The target is 7,8-dihydroneopterin aldolase from Gloeobacterales, an enzyme of folate synthesis. The site is largely helical, with a hydrophobic patch flanked by acidic residues and a basic loop.

Target sequence: MADCIRVRGITAYGHSGVFAEERQLGQRFIVDLDLQMDLKEASTSDNLDDTLDYAAAIALVRSIVEQEQFALIEAMAERIACRLRQLDKRLSAVRVEVHKPQPPLAGFTGTVAVEVWR

Starting antibody Fv: VH: QVQLVQSGAEVKKPGSSVKVSCKASGGDLSKDSIHWVRQAPGQGLEWIGRIDFGDGETNYNQKFKGRATITADKSTSTAYMELSSLRSEDTAVYYCARRRVKSNIGMYYWGQGTLVTVSS VL: QIQLTQSPSSLSASVGDRVTITCSASSSDNFLYWYQQKPGKAPKAWIYYDVVLLSGVPSRFSGSGSGTDYTLTISSLQPEDFATYYCQQDEDNYYTFGGGTKVEIK

The two are predicted to dock like this:
Amino acid sequence: MADCIRVRGITAYGHSGVFAEERQLGQRFIVDLDLQMDLKEASTSDNLDDTLDYAAAIALVRSIVEQEQFALIEAMAERIACRLRQLDKRLSAVRVEVHKPQPPLAGFTGTVAVEVWR
Amino acid sequence: QVQLVQSGAEVKKPGSSVKVSCKASGGDLSKDSIHWVRQAPGQGLEWIGRIDFGDGETNYNQKFKGRATITADKSTSTAYMELSSLRSEDTAVYYCARRRVKSNIGMYYWGQGTLVTVSS
Amino acid sequence: QIQLTQSPSSLSASVGDRVTITCSASSSDNFLYWYQQKPGKAPKAWIYYDVVLLSGVPSRFSGSGSGTDYTLTISSLQPEDFATYYCQQDEDNYYTFGGGTKVEIK
């Protein structure tokens, strides 16, 4: 099992979606991350420079959700994964899960999510 | 604590060369690159080049290729920038800056600057 | 090689004003960085990864951007914010600074 930094519940309001009400009114999105990298160096050195800046990762994810528009949450997840891999070259893999907690589907009260690995 | 300390101000004649030093302390320099950036009076920042302290790889702004040489001495934790064939327009403050190679934080640590004046 | 066009080159503003500085890049998908510089001082890292404030940077500063267009915004200008701001991008270990925006007292 590879070392991992897990970030859960990144919440941001965005205007992504295929429906007009999604683009006009927006909705809340929730993003979960698994950031795979070797953590042995940081755990030995106790030095912040030897690990990923997860505060920066959270801010970057929120910015993408808030300021960019996608028709599909698959595209949003892909964009987030791509930017996270650029954020720190020590990452070996990134899991991104994007949730629509309240999708505007008549008669549906559940949630929809997409998960990508990169 | 990371610090970058540069050599002192220099006055040079046109056609000569200058070599500015930048001594780094603190942190693991083998994971960092040292960048050289200059600023002529009243002007903006201009990137000259960089050296990776780990593997010695260098990259130069095309404008300075052939005139600028950036080197590093791991035993003294010191980077050097030499600029040859000096002209009056090379009068500037020369900064070194330190950047972690694998985490894209940018140029977080800067030296104090070295004024190089080129006049006859 | 990346080209960065920063605008305006200078602006005059009063304490309390909202200030917006723009930086247009010749290519997309690279992180944009912002630096603050006061006269006679070395630049300070200010904003990285387009939007992330460095530790100690006041929350009145924000970064935004998509594609090739990036902004630095100061929501309510304070006396200590009068400085020159530079954007910076890099690609394949080659680095470019914008021309700078000088924020002056009106």

Nothing here is measured: structures and outcomes alike are computed predictions. Numbering is sequential along each chain. Binder residues are marked VH or VL, and unmarked residues are the target's.

## Round 1: VH 28 and 100

VH Asp28Asn removes a negative charge near Glu41, and VH Arg100Asn replaces an arginine salt-bridged to Asp49 and Asp50. Predicted binding is essentially unchanged, so the start remains the working design. VH Asn100 hydrogen-bonds to Asp49, and relief of repulsion near Glu41 may offset the lost bridges.

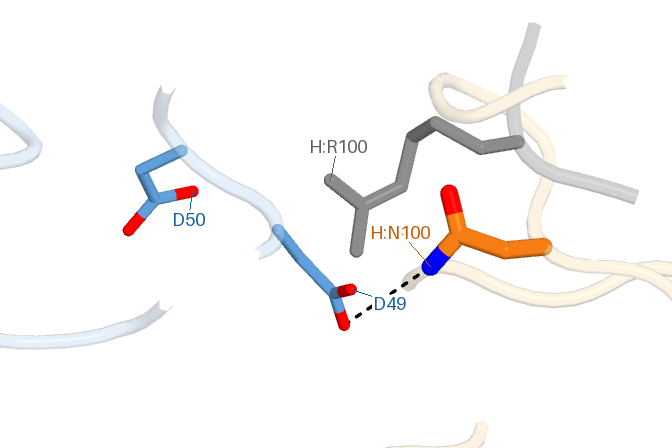
VH Arg100Asn beside Asp49 and Asp50, with the old side chain gray, the new one orange and the target blue. Here and below, any dashes link polar atoms that lie close in one sampled model; the text follows the consensus of the predictions, so the two can differ.

## Round 2: VH 31, VL 30, 49 and 50

VH Lys31Arg alters the partner of Glu41 and Asp50, and VL Asn30Asp a residue grazing Arg83. VL Tyr49Trp enlarges a ring on Ala56 and Leu87, while VL Asp50Trp removes a salt bridge to Arg83. The Fv is predicted to bind far more loosely. It has no reliable placement, so new contacts are unknown, but crowding and the missing bridge are plausible causes.

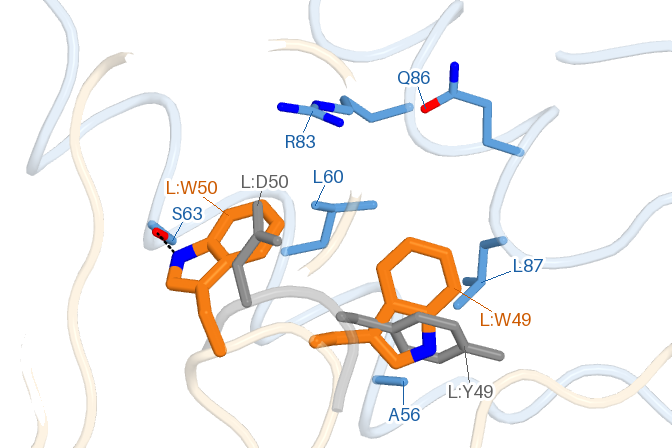
VL Tyr49Trp and VL Asp50Trp with Ala56, Arg83 and Leu87.

## Round 3: VL 29, 49 and 52

VL Asp29Gly replaces a residue contacting Arg79, Arg83 and Gln86; VL Tyr49Arg and VL Val52Ala change side chains resting on Ala56. This variant is expected to bind much worse. Its position is unresolved, though arginine probably suits the hydrophobic patch poorly.

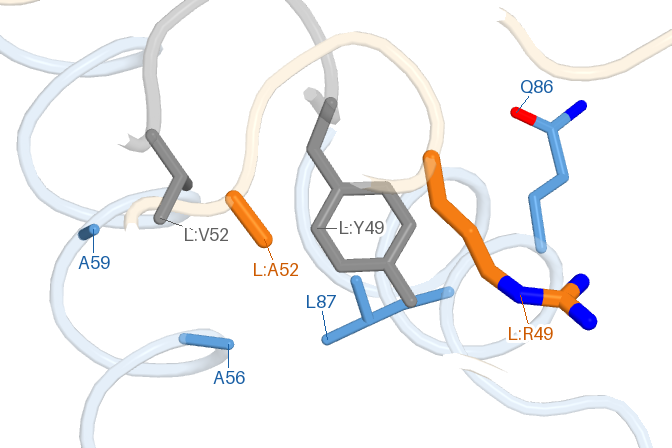
VL Tyr49Arg and VL Val52Ala with Ala56 and Leu87.

## Round 4: VL 29 and 31

VL Asp29Phe removes the acid paired with Arg79, and VL Phe31Ile the ring lying against Leu60, Arg83, Gln86 and Leu87. Modelled binding is looser than the working design's. The geometry is uncertain, but a branched side chain may not cover that surface as a flat ring does.

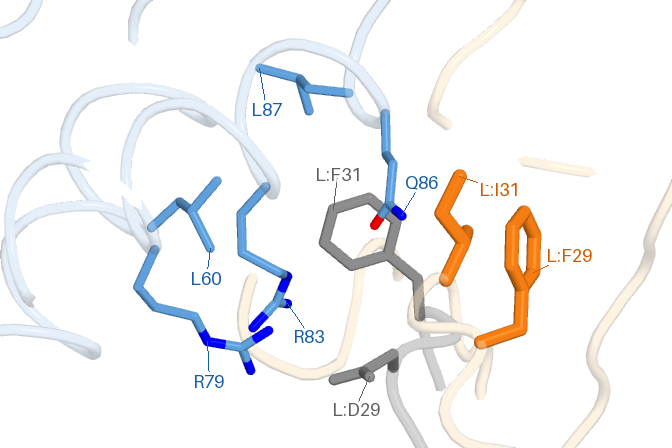
VL Phe31Ile and VL Asp29Phe with Leu60, Arg79 and Arg83.

## Round 5: VH 101 and 102

VH Val101Asp changes a residue without lasting contact. VH Lys102Glu reverses a charge where the side chain meets Arg90 and the backbone bonds to that of Lys89. Predicted binding increases, and both replacements enter the working design.

VH Glu102 keeps the backbone bond, packs against both basic residues and salt-bridges Arg90, while VH Asp101 only brushes Lys89. The likely benefit is that a positive charge no longer faces a positive loop.

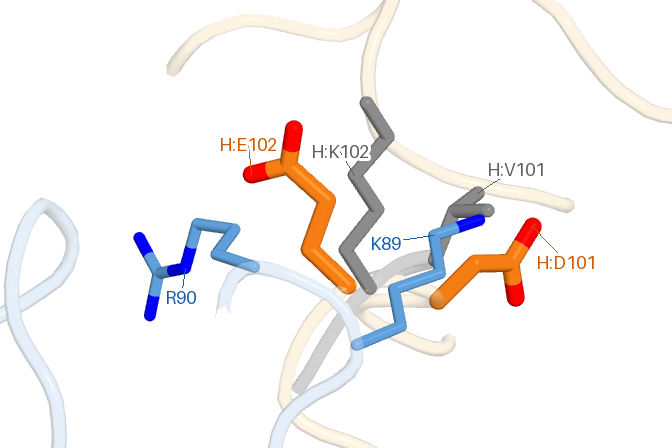
VH Lys102Glu and VH Val101Asp with Lys89 and Arg90.

## Round 6: VH 102, VL 29, 48 and 50

VH Glu102Asp shortens Arg90's partner, and VL Asp29Pro constrains a backbone bonded to Gln86. VL Tyr48Phe drops the hydroxyl facing Asp53, and VL Asp50Leu the charge facing Arg83. Computed binding is far looser. No dependable complex emerges; disturbing several polar contacts together may be too costly.

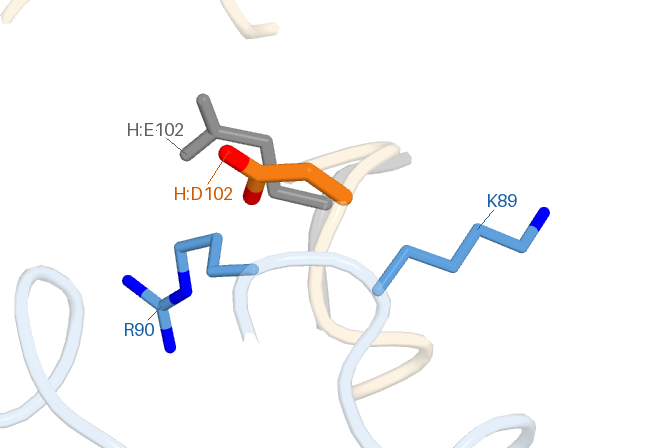
VH Glu102Asp with Lys89 and Arg90.

## Round 7: VH 104, VL 48, 49 and 51

VH Asn104Asp and VL Tyr48Asn alter hydrogen-bond partners of the Gln86 backbone and Asp53, respectively. VL Tyr49Phe changes the ring on Ala56 and Leu87, and VL Val51Trp adds bulk by Ser63. The prediction is much worse binding, with no settled orientation. One suspect is aspartate, which cannot donate a hydrogen bond to a carbonyl as asparagine can.

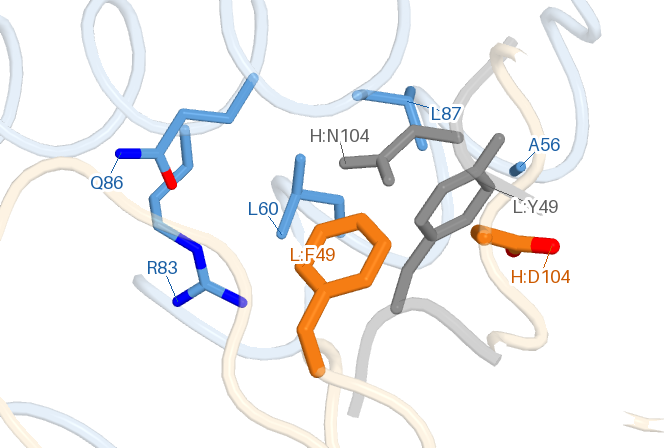
VL Tyr49Phe and VH Asn104Asp with Ala56, Gln86 and Leu87.

## Round 8: VH 100 and 103, VL 31 and 48

VH Arg100Tyr removes the bridge to Asp49, and VH Ser103Ile enlarges a residue skimming Leu87, Asp88 and Arg90. VL Phe31Gln replaces the ring on Leu60, and VL Tyr48Trp the partner of Asp53. Binding is predicted to be far looser than the working design's. The contacts cannot be read, but losing charge pairing and aromatic packing could account for it.

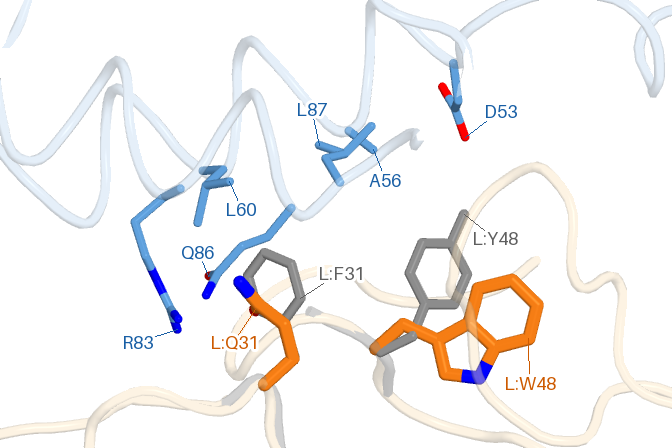
VL Phe31Gln and VL Tyr48Trp, overlaid on the working design's pose, with Asp53, Leu60 and Arg83.

## Round 9: VH 101, VL 50

VH Asp101Trp changes a marginal contact with Lys89, and VL Asp50Trp replaces Arg83's partner. Predicted binding falls sharply, leaving no trustworthy structure. Every variant lacking VL Asp50 fares badly, which suggests its salt bridge matters, although it is never replaced alone.

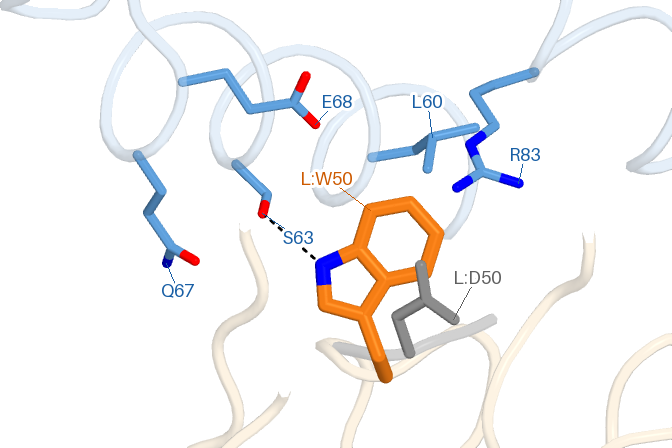
VL Asp50Trp with Leu60, Ser63 and Arg83.

## Round 10: VH 101, VL 49

VH Asp101Glu lengthens the acid near Lys89, and VL Tyr49Trp enlarges the ring on Ala56 and Leu87. The Fv is expected to bind far more loosely. Its placement is unclear, but the VH change is mild and peripheral, so tryptophan's fit is the likelier problem.

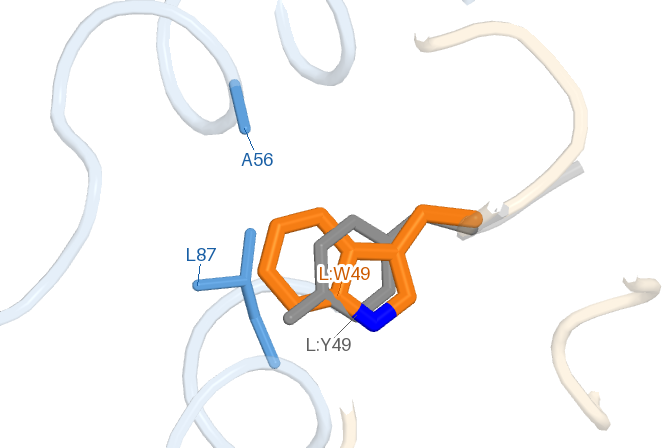
VL Tyr49Trp with Ala56 and Leu87.

## Round 11: VH 100 to 102

VH Arg100Pro, VH Asp101Val and VH Glu102Ala remove charges facing Asp49, Lys89 and Arg90, respectively. This variant is modelled to bind much worse and finds no convincing position. It cannot make the bridges to Asp49 and Arg90, and proline may also distort CDR-H3.

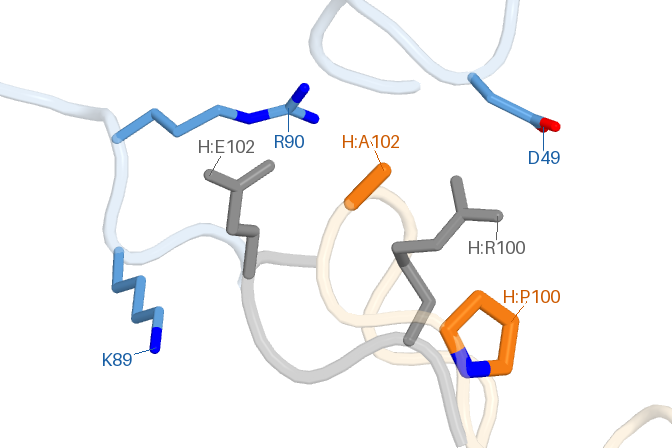
VH Glu102Ala and VH Arg100Pro, overlaid on the working design's pose, with Asp49, Lys89 and Arg90.

## Round 12: VH 101 and 103, VL 54

VH Asp101Val and VH Ser103Phe replace residues that only skim the basic loop, and VL Leu54Ala trims one without steady contact. Predicted binding is tighter than the working design's, and all three carry forward.

VH Phe103 packs against Asp49, Asp88 and Arg90, although VH Asn104 loses its bond to Gln86. The other replacements add no contacts, so the ring probably contributes most, covering surface that serine hardly reaches.

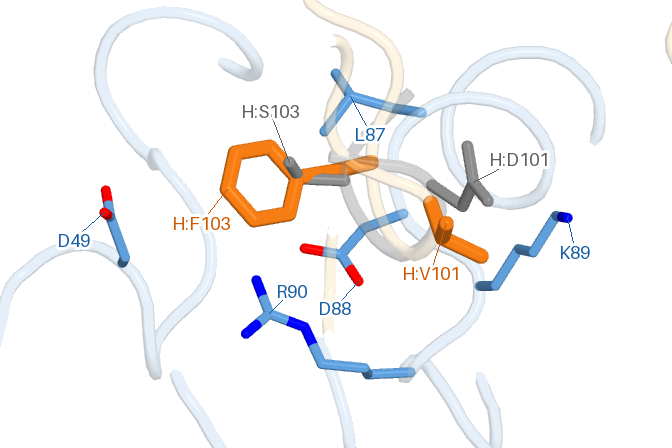
VH Ser103Phe and VH Asp101Val with Asp49, Asp88, Lys89 and Arg90.

## Round 13: VH 100 and 102, VL 28

VH Arg100Glu reverses the charge paired with Asp49, VH Glu102Asp shortens Arg90's partner, and VL Ser28Asp changes a residue grazing Arg83. Computed binding decreases greatly. With the arrangement uncertain, repulsion between VH Glu100 and Asp49 is a reasonable guess.

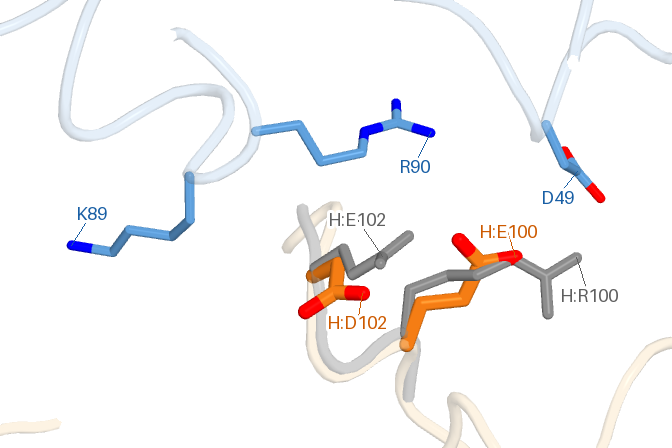
VH Glu102Asp and VH Arg100Glu with Asp49, Lys89 and Arg90.

## Round 14: VL 48 and 51

VL Tyr48Asn replaces a framework ring that now scarcely reaches Asp53, and VL Val51Leu extends the side chain on Ser63. The Fv is predicted to bind far more loosely, without a reliable pose. These modest contacts do not explain the loss; perhaps the ring supports the neighbouring loops.

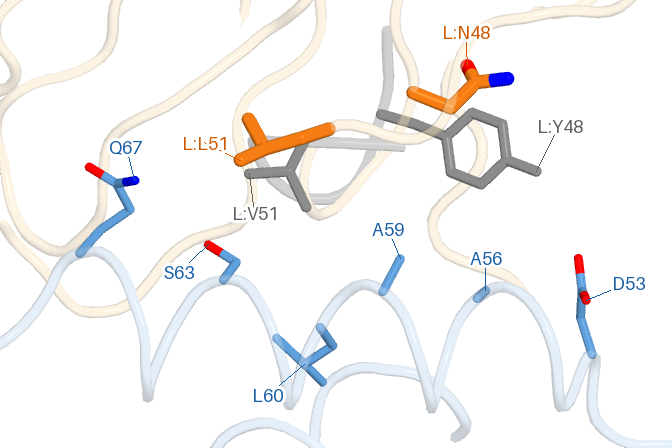
VL Val51Leu and VL Tyr48Asn with Asp53, Ala59 and Ser63.

## Round 15: VH 100 and 102, VL 31 and 51

VH Arg100Lys and VH Glu102Asn change the partners of Asp49 and Arg90. VL Phe31Tyr adds a hydroxyl to the ring on Leu60, Arg83 and Gln86, and VL Val51Leu again extends the residue on Ser63. This variant is predicted to bind better and becomes the working design.

VH Lys100 retains its salt bridge, while VH Asn102 keeps the backbone bond and packing without a charge. VL Tyr31 gains a hydrogen bond to the Arg83 backbone, VL Leu51 settles on Ala59, and VL Tyr49 reaches Leu60. Together these may outweigh the lost Arg90 bridge and the contacts lost from VL Val52 to Ala56 and VL Gly65 to Gln67. Leucine's acceptance here points to VL Tyr48Asn as the trouble in round 14.

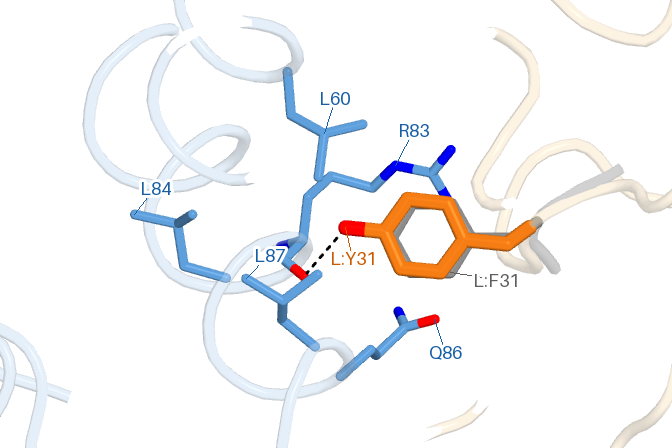
VL Phe31Tyr with Leu60, Arg83 and Gln86.

## What the target wants

The round 15 design is best overall, with far better predicted binding than the start. It carries VH Arg100Lys, VH Lys102Asn, VH Ser103Phe, VL Phe31Tyr, VL Val51Leu and VL Leu54Ala; VH 101 is back to valine.

Final design: VH: QVQLVQSGAEVKKPGSSVKVSCKASGGDLSKDSIHWVRQAPGQGLEWIGRIDFGDGETNYNQKFKGRATITADKSTSTAYMELSSLRSEDTAVYYCARRKVNFNIGMYYWGQGTLVTVSS VL: QIQLTQSPSSLSASVGDRVTITCSASSSDNYLYWYQQKPGKAPKAWIYYDLVLASGVPSRFSGSGSGTDYTLTISSLQPEDFATYYCQQDEDNYYTFGGGTKVEIK

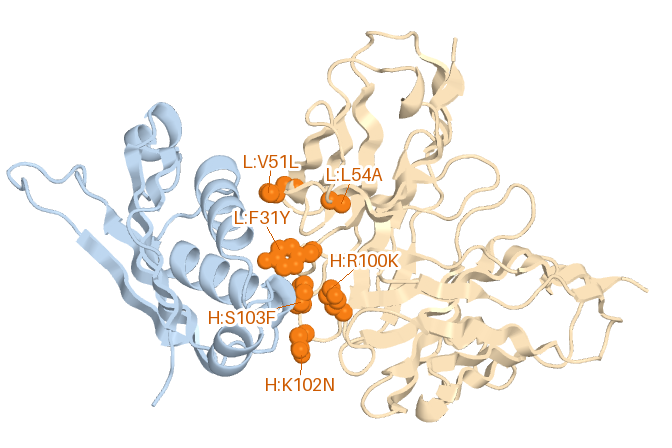
The final complex, with the target pale blue, the binder pale orange and side chains differing from the start as orange spheres.

Replacements always come in groups, so individual preferences are inferred. Over the hydrophobic patch of Ala56, Ala59, Leu60 and Leu87, the predictions favor tyrosines at VL 31 and 49 and an aliphatic residue at VL 51. Around it they favor complementary charges: VH Lys31 against Glu41 and Asp50, a base at VH 100 against Asp49, and VL Asp50 against Arg83. At the basic loop they favor asparagine or glutamate at VH 102, backbone-bonded to Lys89, with phenylalanine at VH 103.

They argue against an acid at VH 100, lysine at VH 102, tryptophan at VL 49, a hydrophobic residue at VL 50, and removing the ring at VL 31 or 48.